Binding the exposed strands of a protein is a problem of replacing water: every surface a binder covers loses its solvation, and only a good match in shape and chemistry repays that cost. The target here was a single-stranded DNA-binding protein from Bacteroidota, and the binder was a helical minibinder of 90 residues. All structures and effects below were computed, and none was confirmed by experiment.

Target: MEIIGRVTKDAQVRKLKDGRELVAFSIAINDHYKTKSGEKREETTYINCSYWVNVKAAELIRKGGIVSLFGRIGLNAYKSMDGDFHAHLTFHVNAFKVIAQQKKGTAKEYQPVSAGADNDDLPF

Starting binder: GEEEEERIYRELVRRGLELAERRRSPEGLDRALNDLFEGKAVSLRYKILQLMKAVAAQLRLAAERGEDPDAAEAAEVVARQIEERERRAQ

Predicted complex (target, then binder):
């Protein structure tokens, strides 16, 4: 499964207690659609990604960058210590490609021009 | 249109869950859904909804089997998130 999204924060290397390491990051995927009444709407989906192959990938996966991820989507549902249930989308990354990097100094308008393109420019 | 598309998605998720239960693995579910769907014909939004529905169904099954005491409540949380996403599409 391939997904394409915008990195929301610089990727972090996380070390587990058992000595394993992973690259953790999140992406935002903007989806545009029309309602039955013809109204244009936008939905942003956040996905928590993990990449276990090479921790040097963290140097390439930076805030505002556009990445293509190949892997498996999932859902993690868990109970917090306060007793509240949470569920968030996950993605196990098998391979990635950095499609574009955001240049420094353009981040403040990131959300209105996210990924540098409106999804209306995509064939879907 | 959208009613027919939703019906097709529901049927494909149902078949994907059946295949995943046979294999008894999360990877079995992902593979079954990928095998049933060529990705470009189905938007990511609909794939996410179908994944959420499949996970909720797996959690309900785990609750029925007594495998996880929290599974029924977790399934309801996922179900509420599904409803919210579907409501936003209206």
């Amino acid at each position: 499964m391939e997904i394409i999204g915008r990195v929301t924060k610089d990727a972090q290397v996380r070390k587990l207690k058992d000595g394993r390491e992973l690259v953790a990051f999140s992406i935002a995927i903007n989806d545009h659609y029309k309602t039955k009444s013809g109204e244009k709407r936008e939905e942003t989906t956040y996905i928590n990604c993990s990449y276990w192959v090479n921790v040097k990938a963290a140097e390439l996966i930076r805030k505002g960058g556009i990445v293509s991820l190949f892997g498996r989507i999932g859902l993690n549902a868990y109970k917090s210590m306060d007793g509240d249930f949470h569920a968030h989308l996950t993605f196990h990354v098998n391979a990635f490609k950095v499609i574009a990097q955001q240049k420094k100094g353009t981040a403040k308008e990131y959300q209105p021009v996210s990924a540098g393109a409106d999804n209306d420019d995509l064939p879907f | 249109g959208e009613e027919e598309e939703e019906r097709i998605y529901r049927e494909l998720v149902r078949r994907g869950l059946e295949l995943a239960e046979r294999r008894r693995s999360p990877e079995g579910l992902d593979r079954a859904l990928n095998d049933l769907f060529e990705g470009k014909a189905v938007s990511l939004r609909y794939k996410i909804l179908q994944l959420m529905k499949a996970v909720a169904a797996q959690l309900r099954l785990a609750a029925e089997r007594g495998e996880d005491p929290d599974a029924a409540e977790a399934a309801e949380v996922v179900a509420r998130q599904i409803e919210e996403r579907e409501r936003r599409a209206q």

The first variant was R45S+Q90W, in the binder's helix 3 and at its C-terminus. The starting design had no reliable docking position, so neither old residue had a known partner. The pair was predicted to be affinity-neutral. Docking stayed uncertain, and the starting design remained the current lead.

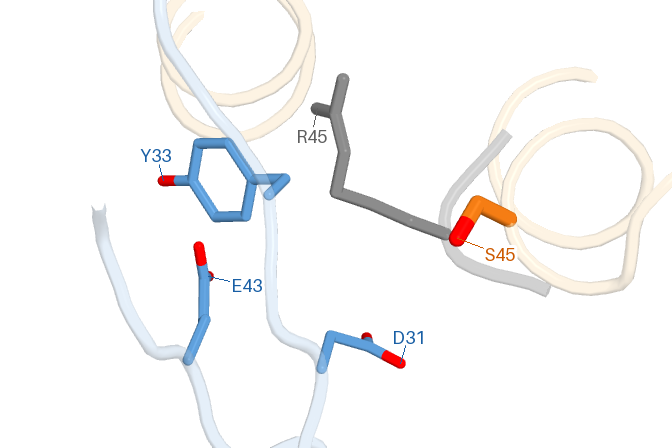
R45S near target Asp31, Tyr33 and Glu43, with the old side chain gray, the new one orange and target residues blue. Each close-up shows one of several predicted models, with close polar atoms joined by dashes; only those that persist from model to model count as bonds in the text.

M52K put a charge in place of a helix 3 methionine, also without defined contacts. Relative to the current lead, it made the predicted interaction weaker. With neither complex well defined, no contact could explain why.

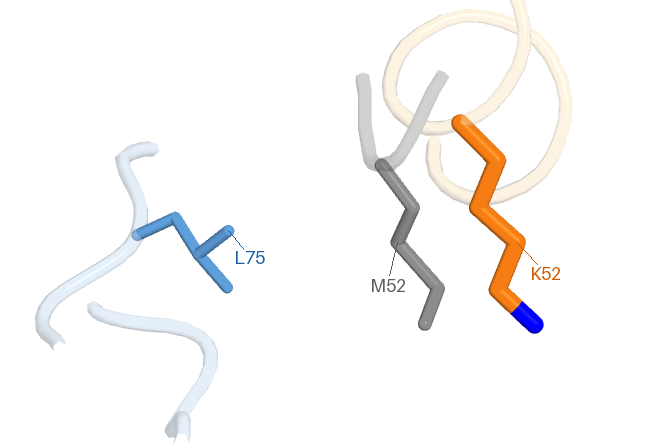
M52K near target Leu75.

E3M+L44I+A89L changed helices 1, 3 and 4, again at positions with no known partners. The modelled complex seemed more loosely bound. This variant found no settled position either and was dropped.

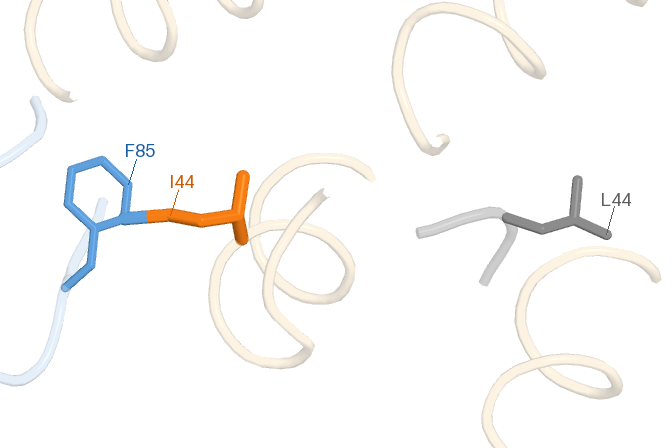
L44I near target Phe85.

E27D+R45E+A74D added negative charge, through mutations in helices 2, 3 and 4 of the still undocked binder. Its affinity was estimated to be lower than the current lead's. Docking remained unresolved, leaving the cause unclear.

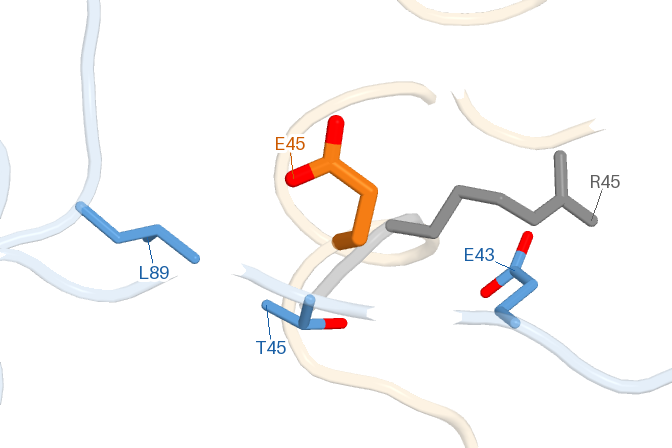
R45E near target Glu43, Thr45 and Leu89.

F37M exchanged a helix 2 phenylalanine, with no assignable contacts, for methionine. Recognition of the target was predicted to improve greatly. A definite complex emerged, with Met37 against target Ile73, perhaps because a flexible chain fitted where a rigid ring had not. This became the current lead.

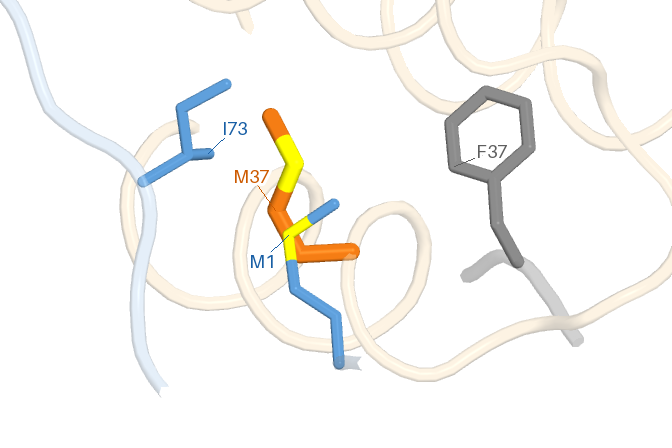
F37M beside target Met1 and Ile73.

I48V+D70S+A74V altered Ile48 in helix 3, which rested on target Leu89, and Asp70 and Ala74 in helix 4, which both touched target Phe85. The combination appeared highly detrimental to predicted binding. The docking became unreliable, possibly because packing was disturbed at both spots, though no single mutation could be blamed.

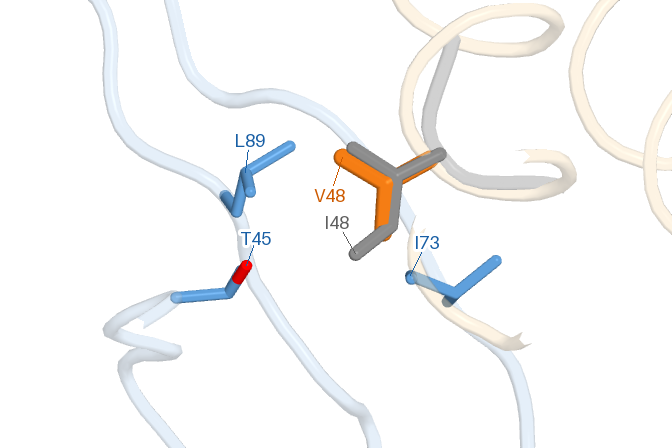
I48V among target Thr45, Ile73 and Leu89.

R85Q neutralized a helix 4 arginine that formed a salt bridge with target Glu43. It was predicted to be strongly affinity-reducing, and the defined complex was lost. Glutamine is shorter and uncharged, so the ion pair had probably helped anchor the helix.

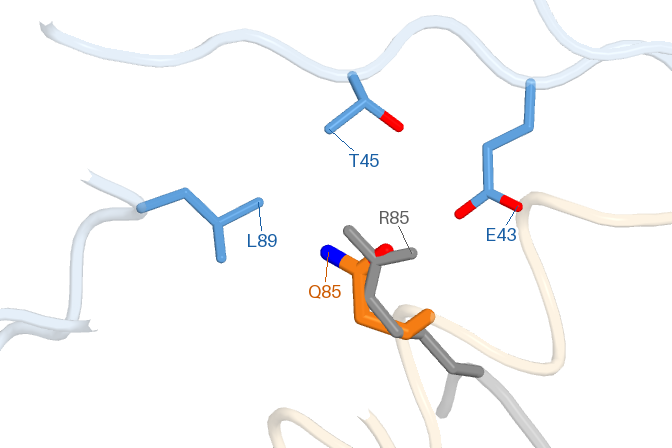
R85Q near target Glu43, Thr45 and Leu89.

L51E+V77L+R85Q combined that mutation with changes at Leu51, which lay across target Ile73, Gly74 and Leu75, and Val77, which met target Phe85 and His86. The predicted interaction was far weaker than the current lead's, with no dependable docking. A carboxylate would suit that nonpolar patch poorly, but R85Q alone could account for the result.

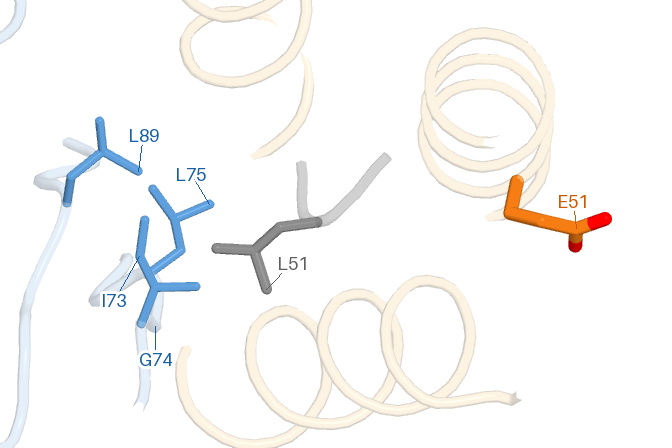
L51E near target Ile73, Gly74, Leu75 and Leu89.

L44Q+V55K+A74I replaced the binder residues touching target Ile3 and Ile29, Leu75, and Phe85, respectively. The modelled complex seemed much more loosely bound and no longer held a clear arrangement. Putting polar groups against aliphatic surfaces was a plausible cause, although the branched Ile74 may have contributed.

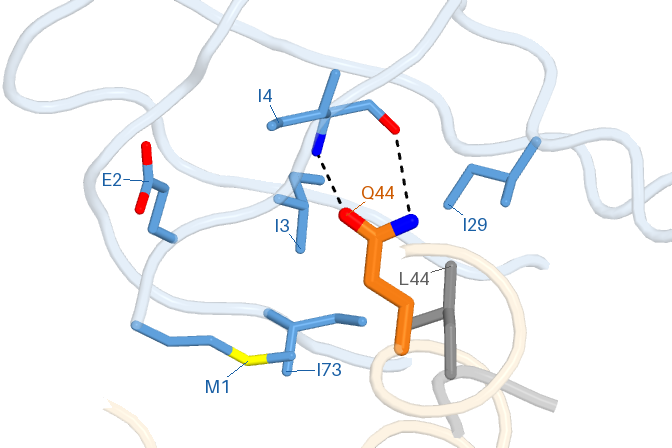
L44Q near target Met1, Ile3, Ile29 and Ile73.

A74L+R88A changed two helix 4 residues. Ala74 touched target Phe85, while Arg88 paired with target Glu43 and hydrogen-bonded through its backbone to target Tyr33 and Arg41. Affinity was estimated to be higher, making this the current lead. Leu74 reached target Ala77 and Tyr78 as well as Phe85. Ala88 kept the backbone bonds without the salt bridge, and binder Gln90 lost a backbone bond to target Thr35. Broader packing may have outweighed those losses, but neither mutation was tested alone.

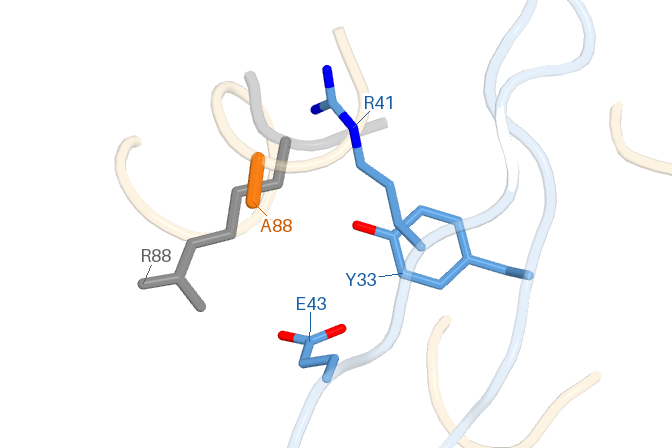
R88A beside target Tyr33, Arg41 and Glu43.

A89I enlarged a residue at the end of helix 4 that only grazed target Tyr33, Thr35, Lys36 and Arg41. Recognition was predicted to deteriorate. Ile89 merely brushed the first two, binder Arg45 switched from target Glu43 to Asp31, and binder Leu51 gained target Leu75. The added bulk seemed to rearrange the interface without finding a pocket.

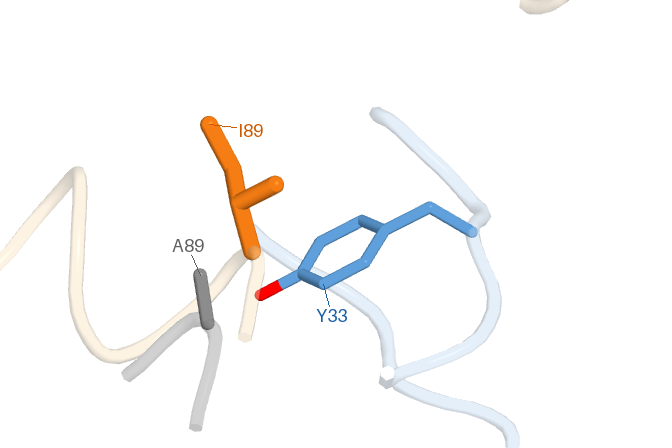
A89I near target Tyr33.

L51A+L59Q altered two helix 3 leucines, the first on target Ile73 and Gly74, the second just within reach of target Ala77. The pair appeared detrimental to predicted binding. Ala51 kept only Gly74, and Gln59 had no stable partner. The binder shifted, picking up target Ile99, Lys108 and Tyr110 while losing the Arg45 bridge to target Glu43 and the Ala88 bond to target Arg41. Reduced nonpolar packing probably let it slip.

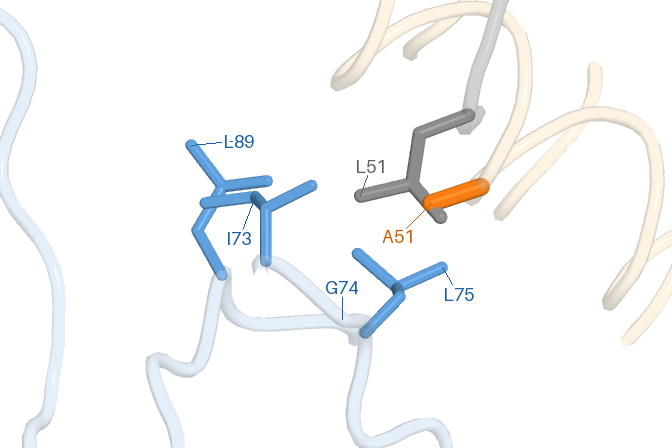
L51A near target Ile73, Gly74, Leu75 and Leu89.

V77L, now alone, lengthened the side chain lying on target Phe85 and His86. It was predicted to be affinity-neutral. Leucine kept both contacts and added target Ala87, suggesting spare room but little to gain from filling it. Val77 was retained.

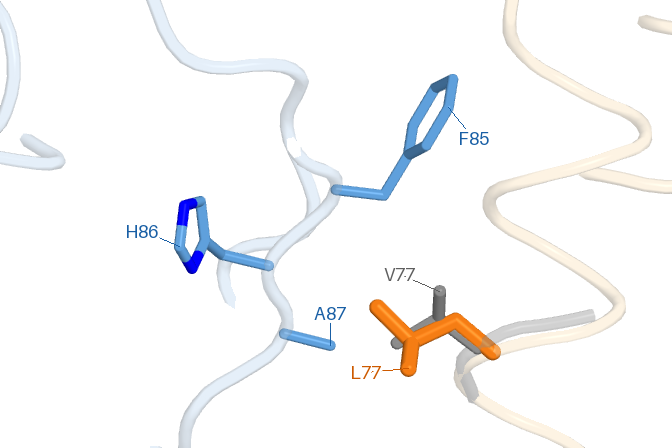
V77L beside target Phe85, His86 and Ala87.

L44W placed a large ring where helix 3 met target Ile3 and Ile29. It made the predicted interaction far weaker than the current lead's. Trp44 lost Ile3, touching target Ile29, Ile47 and Ile73 instead. Binder Arg85 and Ala89 gained hydrogen bonds, but Ala88 lost its bond to target Arg41. The indole was probably too bulky to preserve the original fit.

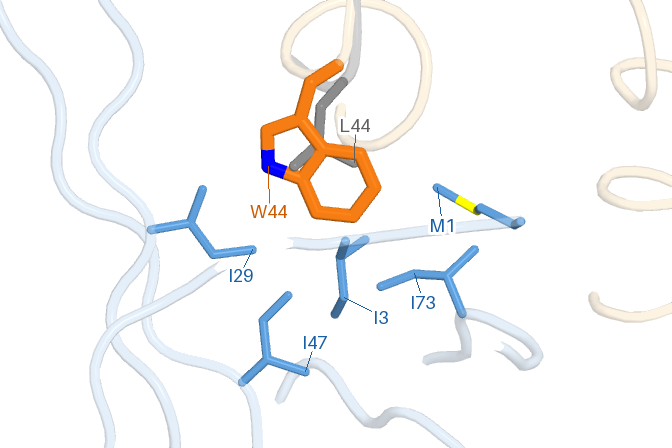
L44W among target Met1, Ile3, Ile29, Ile47 and Ile73.

D30Q removed a charge from a helix 2 residue with no persistent target contact. The modelled complex seemed more tightly bound, and this became the current lead. Gln30 had no steady partner either, although binder Leu51 gained target Leu75. The effect may have been indirect, since glutamine suits helices better than aspartate does.

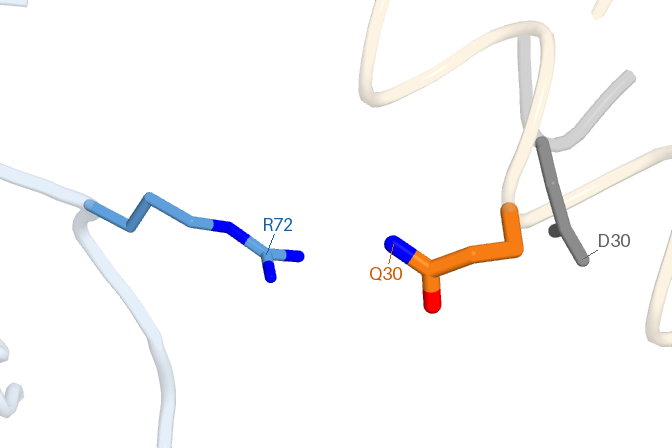
D30Q near target Arg72.

I48L+L59V+R87Q changed Ile48, which sat on target Ile73 and Leu89, along with Leu59 and Arg87, which skimmed target Ala77 and Arg41, respectively. Affinity was estimated to be far lower than the current lead's, and the docking became uncertain. Ile48 had the most contact to lose, so its shape may matter, but it was never changed alone.

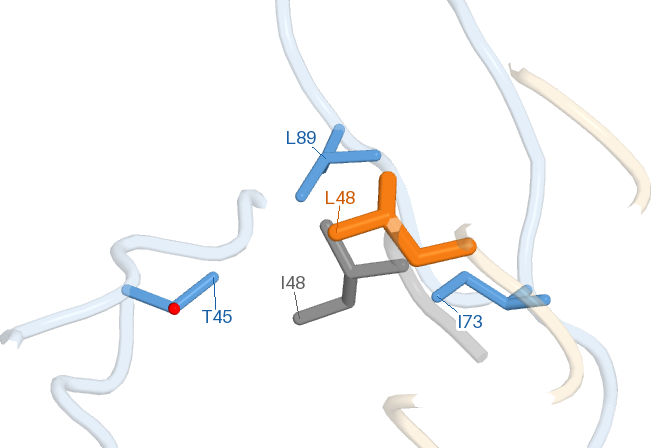
I48L among target Thr45, Ile73 and Leu89.

E18A+Q50V+M52K replaced Glu18 in helix 1 and Gln50 in helix 3, neither in steady contact with the target, and Met52, which lay on target Leu75 and Leu89. Recognition was predicted to improve greatly, and all three were kept. Ala18 and Val50 still had no steady contacts, while Lys52 retained both leucines, presumably through its methylene chain. Binder Gln30 now touched target Gly74 and hydrogen-bonded to the backbone of Leu75, though binder Arg31 came close to the like-charged target Arg72. Credit could not be divided, particularly as M52K alone had fared worse in the starting design.

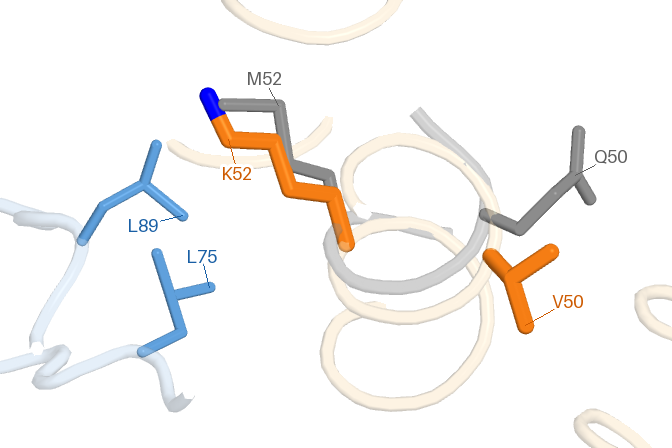
M52K and Q50V, with target Leu75 and Leu89.

That variant was the best overall, with a confidently modelled interface and far better predicted binding than the start. It carried E18A+D30Q+F37M+Q50V+M52K+A74L+R88A.

Final binder: GEEEEERIYRELVRRGLALAERRRSPEGLQRALNDLMEGKAVSLRYKILVLKKAVAAQLRLAAERGEDPDAAELAEVVARQIEERERAAQ

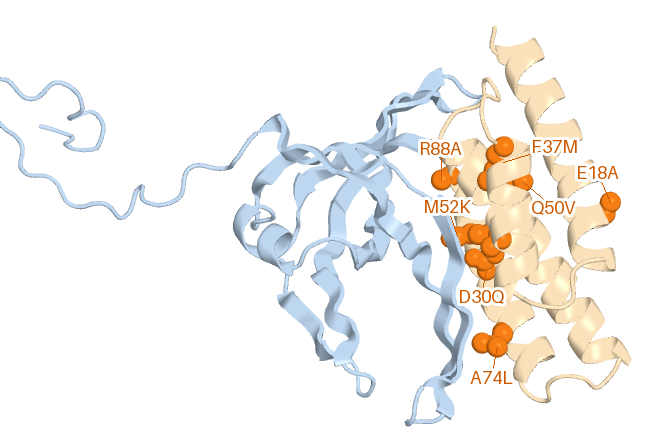
The final complex, with the target pale blue, the binder pale orange and side chains that differ from the start as orange spheres.

For this target, the predictions favored medium-sized aliphatic side chains over the nonpolar strand surface. On helix 3, that meant Leu44 on target Ile3, Ile48 on target Leu89, and Leu51, Val55 and the stem of Lys52 around target Leu75. On helix 4, it meant Leu74 and either valine or leucine at 77 against target Phe85. They also favored methionine over phenylalanine at binder position 37, although it was not among the final contacts.

Polar contacts bordered this patch. Arg85 on target Glu43 had the clearest support, with binder Arg45 sharing that glutamate and binder Asp70 pairing with target Lys79. The amides of binder Gln30, Asn34 and Gln81 bonded to the target backbone at Leu75, Ile73 and Ala87, and alanines at 88 and 89 sufficed for backbone bonds to target Tyr33 and Lys36. The predictions argued against neutralizing Arg85 or adding bulk at 44 or 89 and, less firmly because those mutations came in groups, against reshaping Ile48, shrinking Leu51 or making 44, 51 or 55 polar.